Reading an antibody interface on a pyridoxamine 5'-phosphate oxidase family protein

One glutamine on a target helix stands out at this site because both antibody chains reach it, so it makes a good landmark for everything that follows. The target is a pyridoxamine 5'-phosphate oxidase family protein from Crenobacter sp. SG2303, and the sequence shown may be one domain of it. The binder is an antibody Fv, a heavy-chain and a light-chain variable domain. Structures and outcomes alike are computed, not measured: each effect comes from comparing the interface scores that a structure prediction model gives to two designs.

Target sequence: MTTQELYEFIDRHDHAVLASVTPLHTPEAALVGIAVTPELELVFDTSKNSRKYPNIRQNDQVALVIGWVNETTVQYEGEVWEPSAEMVGRYKDVYFAKFPNGRKRESWPDIAYLVVTPKWIRYSDFNHDPAQIVELRLGK

Starting design, heavy chain then light chain: VH: EVQLVESGGGLVQPGGSLRLSCAASGFTISDYYMHWVRQAPGKGLEWVAVIKPKYGSTAYADSVKGRFTISADTSKNTAYLQMNSLRAEDTAVYYCARGMQGYNNVLEYWGQGTLVTVSS VL: DIQMTQSPSSLSASVGDRVTITCRASQDIDGWLAWYQQKPGKAPKLLIYSAIILQSGVPSRFSGSGSGTDFTLTISSLQPEDFATYYCQQLYGYSLTFGQGTKVEIK

This is the structural model for those sequences.
Amino acid sequence: MTTQELYEFIDRHDHAVLASVTPLHTPEAALVGIAVTPELELVFDTSKNSRKYPNIRQNDQVALVIGWVNETTVQYEGEVWEPSAEMVGRYKDVYFAKFPNGRKRESWPDIAYLVVTPKWIRYSDFNHDPAQIVELRLGK
Amino acid sequence: EVQLVESGGGLVQPGGSLRLSCAASGFTISDYYMHWVRQAPGKGLEWVAVIKPKYGSTAYADSVKGRFTISADTSKNTAYLQMNSLRAEDTAVYYCARGMQGYNNVLEYWGQGTLVTVSS
Amino acid sequence: DIQMTQSPSSLSASVGDRVTITCRASQDIDGWLAWYQQKPGKAPKLLIYSAIILQSGVPSRFSGSGSGTDFTLTISSLQPEDFATYYCQQLYGYSLTFGQGTKVEIK
Repeated sequence: MTTQELYEFIDRHDHAVLASVTPLHTPEAALVGIAVTPELELVFDTSKNSRKYPNIRQNDQVALVIGWVNETTVQYEGEVWEPSAEMVGRYKDVYFAKFPNGRKRESWPDIAYLVVTPKWIRYSDFNHDPAQIVELRLGK
Repeated sequence: EVQLVESGGGLVQPGGSLRLSCAASGFTISDYYMHWVRQAPGKGLEWVAVIKPKYGSTAYADSVKGRFTISADTSKNTAYLQMNSLRAEDTAVYYCARGMQGYNNVLEYWGQGTLVTVSS
Repeated sequence: DIQMTQSPSSLSASVGDRVTITCRASQDIDGWLAWYQQKPGKAPKLLIYSAIILQSGVPSRFSGSGSGTDFTLTISSLQPEDFATYYCQQLYGYSLTFGQGTKVEIK
């Protein structure tokens, strides 16, 4: 599986399960709508009032699961960051290209746009014998 | 040994500008959240700004937003605070602090501070 | 912004006393709270993070408790070196606000 094929797999999925940690490092999971860049960065919006927002502001290490049907899945580990006013426009363009209705939330006072930079990605396809596993390590 | 050394403080007139430096040693600043915290004479602590140098992501207290800019030069292992349009209420000791691994905003290490005085 | 209110603003106590300092948040901040100690002319020092976790090298007479809106720093047996100003800081919101401080004086 090439990087382009991995991008296309992730791009076909509207949602991911995002795992973050509380102050005492207990896990919490939430569903997020995701868009992906060709560099395999993820973009999502969230409310600043959600439980995930303080978690990721305090500990930027996150894990995601993308895809869970047809015996195929992606495991994704990365760092979450909030783009500056100068940078956020291009990430919003990626997000709104995938979720045009998301523009209605852009003016909400509590909306935040977040980017995940990948550190490790594993694609698994269990339709093969042995299973097809592809790993990418991206920065550490 | 982790060390943070602030410099660049001094006397400045209202409306003026200063740039503070925070030279770090014993760690690589691109791996950490770097903060500025200030303390007016005889007063409490006030958080000012934060940067993650790896991504250039920043946040600011409302009291300084639009006037102050936090930045970093990873090649010099140094964080900066550019302070513009200074006011008398900006008079304070300015501390540089490093966040903890796994706790971005927990201020684990502090510098000794540099005094900024804004006065006619 | 989330307001942090410390009580008392100052106190006097004798060596060996149990000292309690409280911090109240204007909204639920879960356990996203740290405590710092500051001696005159010195930078603050981290004591406690996540409301209850003692920083390495901090004496065990210091402890933190609470969650939500009400938090407590306790010194179980006050020592001469503990006279200082103590600050809480909330880490939940966008702005990372401190309480106004509590000055502890030794009688």

Residues are counted sequentially along each chain. The landmark is target Q58. Around it lie the helix residues R51, P54, N55 and R57, the loop residues P23, L24 and K48, and a strand surface that includes H25, E28, E79, W81 and T117. In the starting model, heavy-chain Y33 and K52 reach target D60, while K54 and Y55 reach E79. Heavy-chain Y103 meets P23 and H25, and N104 and N105 meet Q58. On the light chain, W32 lies across T22, P23, P54 and Q58, I52 and I53 touch L24, and the 91–94 loop runs along the helix. Each design below is compared with the parent, meaning the best design so far.

The first design carries light-chain Y92F, in CDR-L3. It is predicted to bind about as well as the parent, so the starting design remains the parent. Y92 rests against target P54, and F92 does the same. The tyrosine hydroxyl has no listed partner, which probably explains why removing it costs so little. The neighbouring G93 loses its backbone H-bond to R57, with no visible penalty.

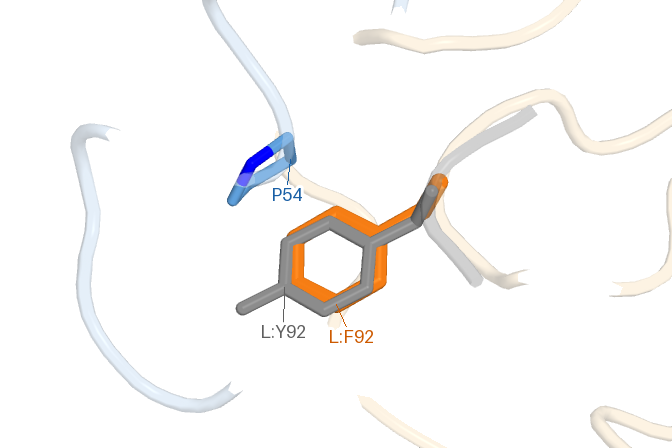
Light-chain Y92F beside target P54, with the old side chain in gray, the new one in orange and the target residue in blue. Dashes in these pictures mark polar contacts in a single prediction; a bond that most other predictions lack is treated as absent in the text.

Next comes light-chain D30R, in CDR-L1. This substitution is predicted to improve binding, and it becomes the new parent. D30 only touches target P23. R30 forms a salt bridge with E28 and lies along R51, although that places two positive charges close together. The likely reason for the gain is the new pairing of opposite charges with E28, which seems to outweigh the crowding at R51. Heavy-chain N104 also picks up an H-bond to the backbone of Q58.

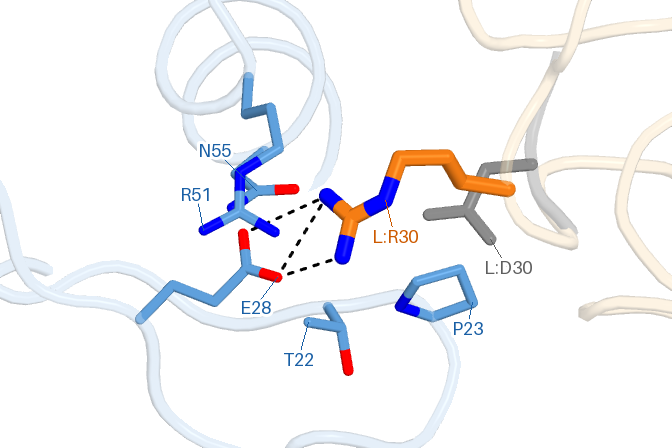
Light-chain D30R with target residues T22, P23, E28, R51 and N55.

Light-chain I53V, in CDR-L2, leaves the score essentially unchanged, and the D30R design stays the parent. I53 makes a greasy contact with target L24, while the shorter V53 hardly reaches it. The contact appears to contribute little by itself, at least as far as this one substitution can show.

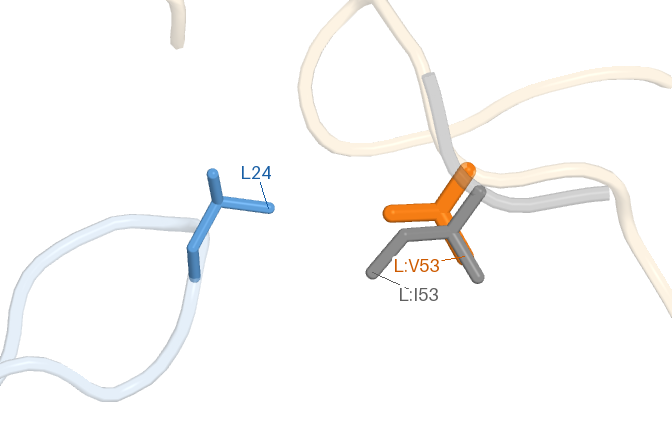
Light-chain I53V beside target L24.

The next design joins two substitutions, heavy-chain Y55L + light-chain I53L. The pair is predicted to impair binding, and the parent is kept. In CDR-H2, Y55 has an H-bond to target E79 and contacts with W81 and T117; L55 keeps only the W81 contact. Light-chain L53 still touches L24, and L91 gains a contact with Q58. The visible losses are all at heavy-chain position 55, where leucine has no polar group to offer E79. Still, the two changes came together, so this design alone can't assign the blame.

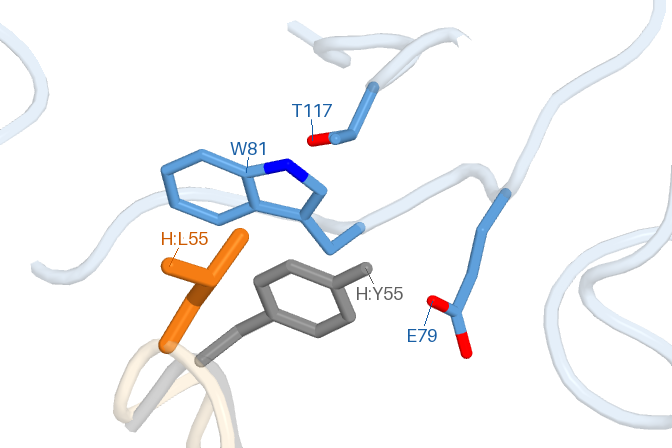
Heavy-chain Y55L with target residues E79, W81 and T117.

Heavy-chain V106H + light-chain Y92M is another pair, and it is inferior to the parent by the score. The parent does not change. V106, in CDR-H3, has no steady target contact, and H106 gains no more than a marginal one with Q58. M92 still rests against P54, as Y92 did. The listed contacts don't explain the drop, and nothing here separates the two substitutions.

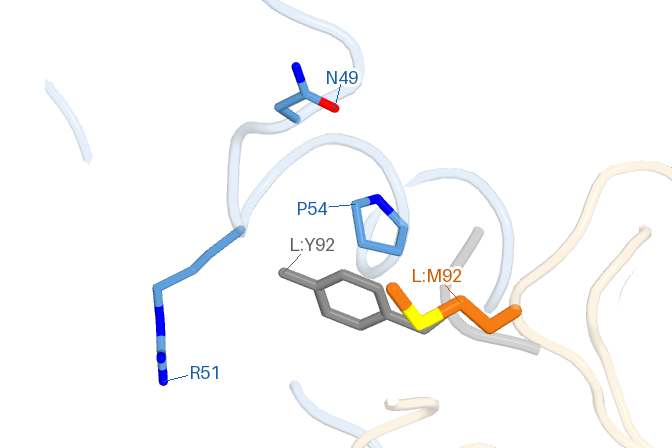
Light-chain Y92M with target residues N49, R51 and P54.

Light-chain I52V + Y92D comes out level with the parent, which is again retained. In CDR-L2, V52 nearly loses the contact that I52 makes with target L24. D92 keeps its place against P54, and R30 gains H-bonds to N55 and to the backbone of R51. Those gains may offset the weaker grip on L24, but with two substitutions made at once that remains a guess.

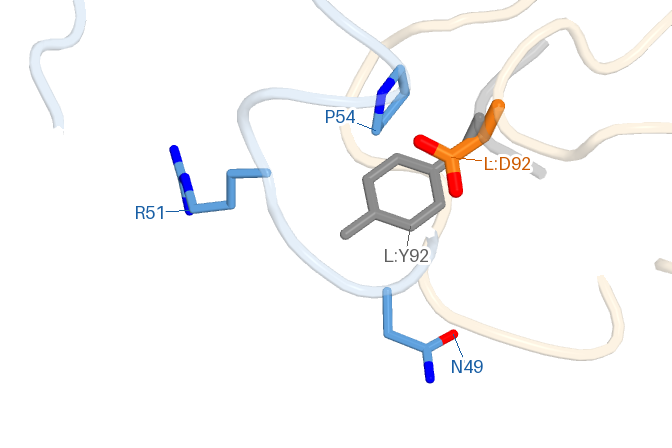
Light-chain Y92D with target residues N49, R51 and P54.

Now consider heavy-chain K52R + light-chain W32F. Together they are predicted to boost binding, and both are carried forward in a new parent. In CDR-H2, K52 has a salt bridge with target D60, and R52 has one with D60 and another with E79. In CDR-L1, W32 touches T22, P23, N55 and Q58; the smaller F32 gives up T22 and gains P54. Elsewhere, R30 gains an H-bond to N55, heavy-chain S57 gains one to the backbone of E82, and Y103 now touches Q58. On the other side of the ledger, heavy-chain N105 loses its contact with Q58 and light-chain L91 its backbone H-bond there. The additional acidic partner for R52 is a plausible contributor, but the credit belongs to the pair.

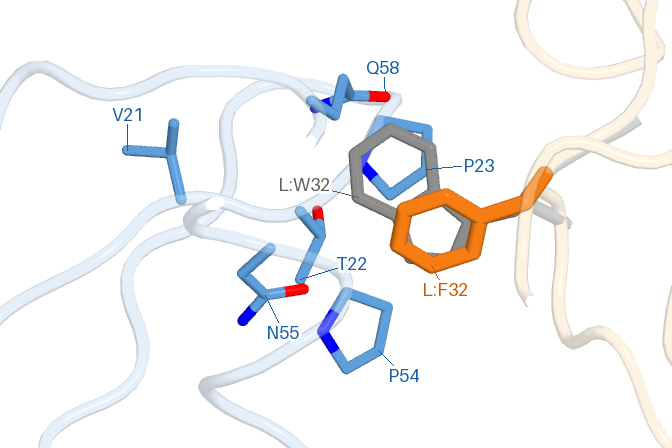
Light-chain W32F with target residues V21, T22, P23, P54, N55 and Q58.

Light-chain G93D, in CDR-L3, is predicted to make no real difference, so the parent stands. The backbone H-bond from position 93 to target R57 survives the substitution, while the one from Y94 disappears. The new acid gains no listed salt bridge with R57, which fits the flat result.

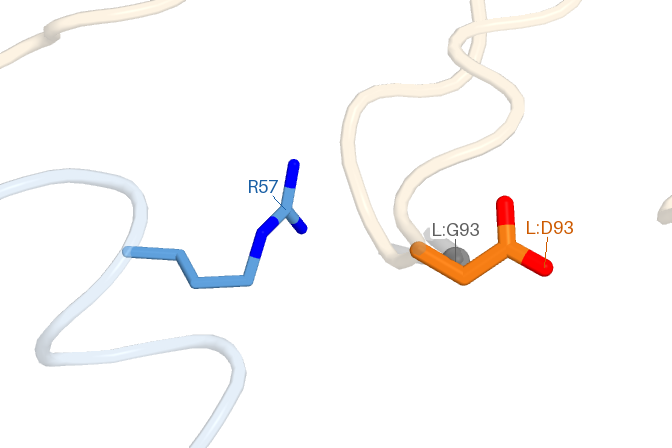
Light-chain G93D beside target R57.

Light-chain L96Y, also in CDR-L3, is superior by the score and becomes the new parent. L96 has only a marginal contact with target R57. Y96 lies against R57 and forms an H-bond with it, and heavy-chain N105 recovers its H-bond and contact with Q58. A plausible reading is that a large, polar-tipped aromatic suits an arginine better than leucine does. This substitution was made alone, so the gain belongs to it.

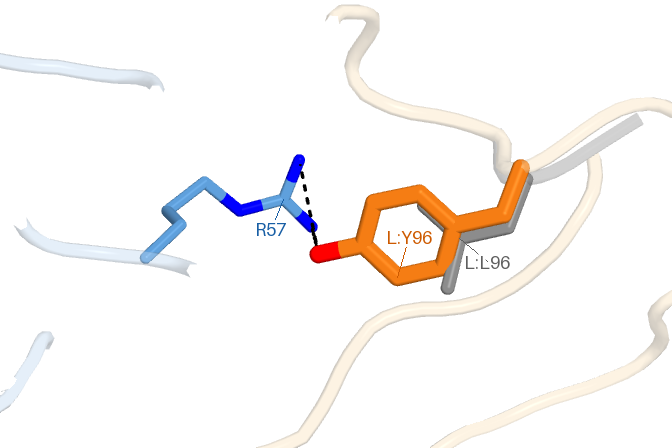
Light-chain L96Y beside target R57.

Light-chain F32L returns to CDR-L1. It is expected to hurt binding badly, and the parent is kept. F32 touches target P23, P54, N55 and Q58, whereas L32 reaches only P23 and Q58. The damage spreads: heavy-chain N105 loses its H-bond and contact with Q58, and R30 loses its H-bond to N55. Y94 gains a contact with K48, which evidently does not compensate. Leucine is smaller than phenylalanine and has no ring, so it probably covers too little of this surface.

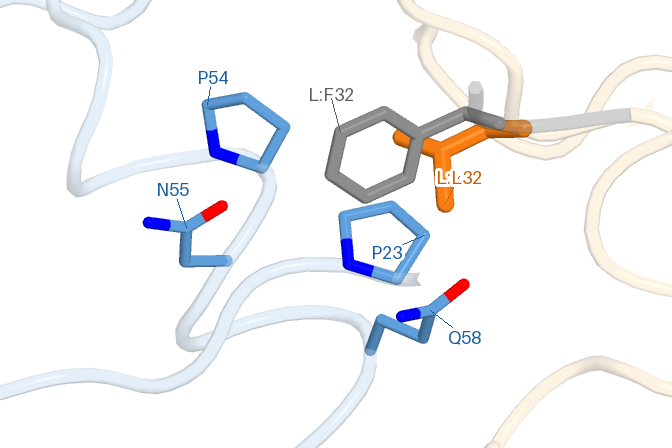
Light-chain F32L with target residues P23, P54, N55 and Q58.

What happens when heavy-chain Y103F strips a hydroxyl from CDR-H3? The predicted binding hardly moves, and Y103 stays in the parent. Y103 has H-bonds to target H25 and to the backbone of P23, and F103 loses both. The ring still touches P23, H25 and Q58, which may be why so little changes. Nearby, G102 gains a backbone H-bond to N59 and N104 loses its H-bond to the backbone of R57.

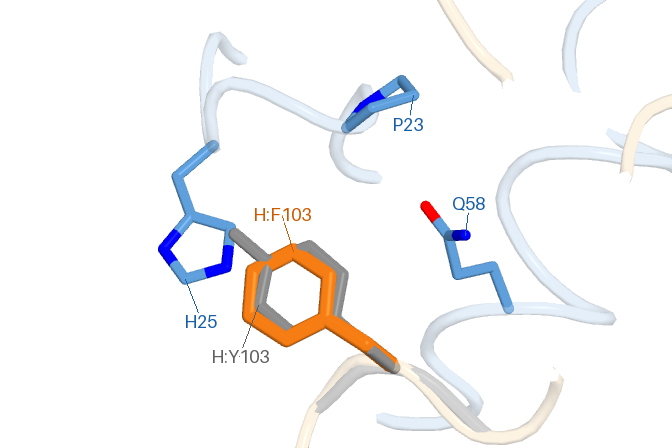
Heavy-chain Y103F with target residues P23, H25 and Q58.

Heavy-chain Y55D tests CDR-H2 with a single substitution. It is predicted to diminish binding, and the parent remains in place. D55 keeps the contact with target W81 but loses T117 and the H-bond to E79, the same losses seen with L55. An aspartate facing a glutamate probably adds repulsion as well.

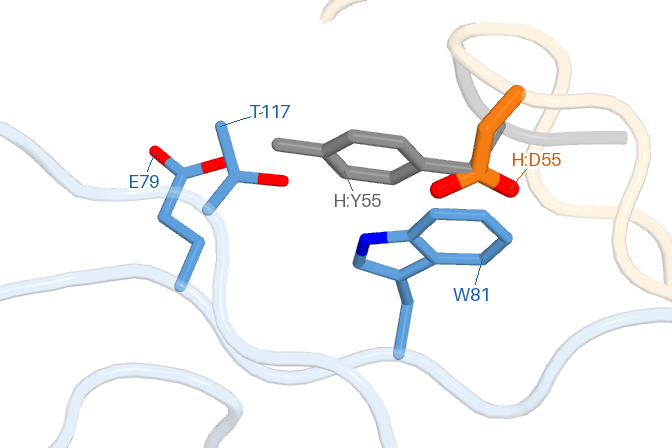
Heavy-chain Y55D with target residues E79, W81 and T117.

Light-chain Y94E, in CDR-L3, scores on a par with the parent, so Y94 is retained. E94 forms a salt bridge with target K48 and keeps the backbone H-bond to R57. Against that, G93 loses its backbone H-bond to R57 and Y96 loses its contact with R57, though not its H-bond. Heavy-chain G102 gains a backbone H-bond to N59. The new charge pair may simply be balanced by what is lost around R57.

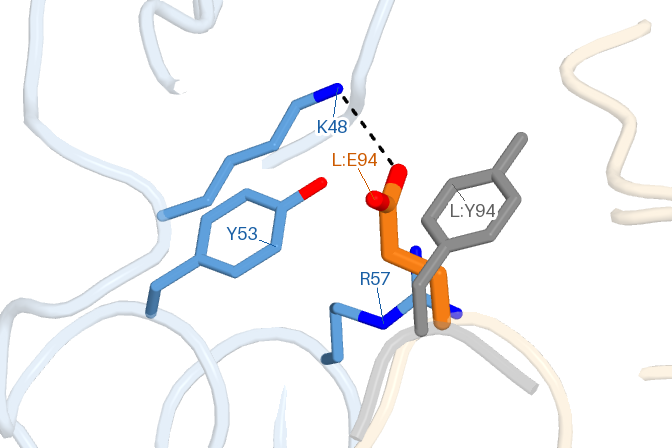
Light-chain Y94E with target residues K48, Y53 and R57.

Light-chain Y94H is also predicted to be neutral, and the parent holds. H94 keeps the backbone H-bond to target R57, and no other contact changes. Since the backbone makes that bond, it is unsurprising that a different side chain can preserve it.

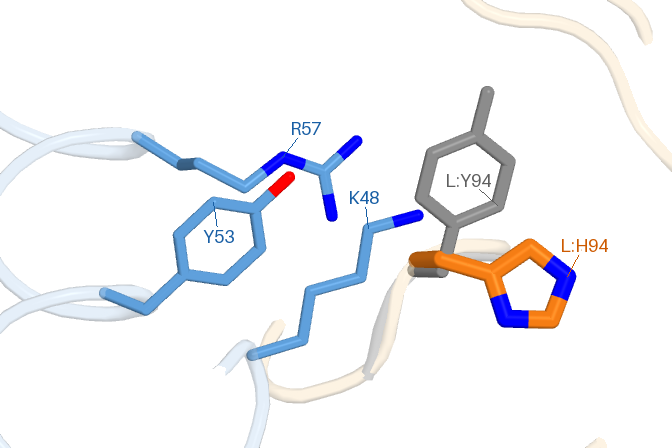
Light-chain Y94H with target residues K48, Y53 and R57.

Light-chain G93H gives no clear change either, and G93 is kept. H93 trades the backbone H-bond to target R57 for a side-chain H-bond to the backbone of K48. Three other H-bonds vanish: heavy-chain N104 to the backbone of R57, and light-chain Y94 and Y96 to R57. The contacts alone would suggest a loss, so they don't explain the level score.

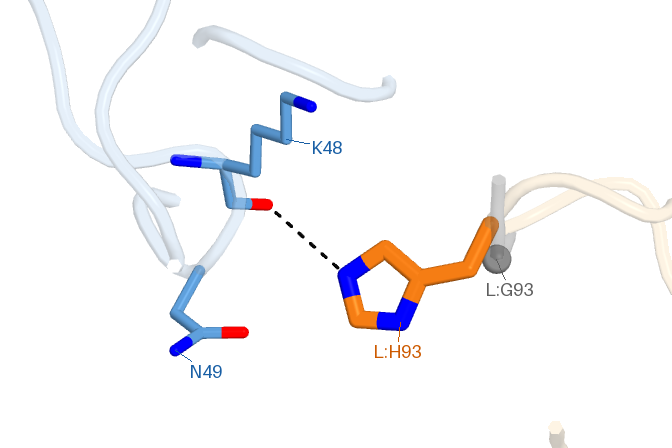
Light-chain G93H with target residues K48 and N49.

The best design overall is therefore the one that combines light-chain D30R, W32F and L96Y with heavy-chain K52R. It is predicted to be far better than the starting design, and its modelled interface is a confident one.

Final design, heavy chain then light chain: VH: EVQLVESGGGLVQPGGSLRLSCAASGFTISDYYMHWVRQAPGKGLEWVAVIRPKYGSTAYADSVKGRFTISADTSKNTAYLQMNSLRAEDTAVYYCARGMQGYNNVLEYWGQGTLVTVSS VL: DIQMTQSPSSLSASVGDRVTITCRASQDIRGFLAWYQQKPGKAPKLLIYSAIILQSGVPSRFSGSGSGTDFTLTISSLQPEDFATYYCQQLYGYSYTFGQGTKVEIK

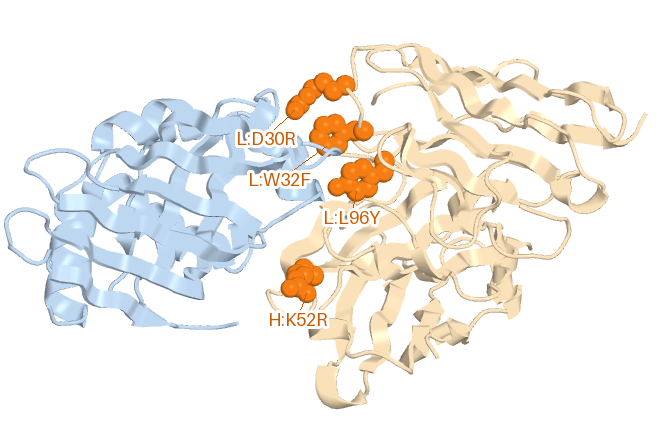
The whole final complex, with the target in pale blue, the binder in pale orange and the side chains that differ from the start as orange spheres.

What does this target want from a binder? The predictions favor a basic residue at light-chain 30, where arginine can pair with target E28 and reach N55. They favor an aromatic at light-chain 32 to cover P23, P54, N55 and Q58. Phenylalanine serves well there and leucine is to be avoided, though whether phenylalanine beats tryptophan is unsettled because W32F arrived with K52R. For the same reason, arginine at heavy-chain 52 is only a reasonable choice, and its salt bridges are not among the contacts listed for the final model.

At light-chain 96, tyrosine is favored over leucine for its hold on R57. At heavy-chain 55, tyrosine is worth keeping for E79, W81 and T117: aspartate is predicted to hurt by itself, and leucine did so in a pair. Heavy-chain 103 needs its ring more clearly than its hydroxyl. Light-chain 93 and 94 tolerate every substitution tried, so they look like poor places to seek large gains. Position 92 accepts phenylalanine, while its methionine result is clouded by V106H. Trimming I52 or I53 to valine costs little in these predictions, although I52V was tried only alongside Y92D. Above all, avoid shrinking the aromatic at light-chain 32 or placing an acid at heavy-chain 55 beside E79.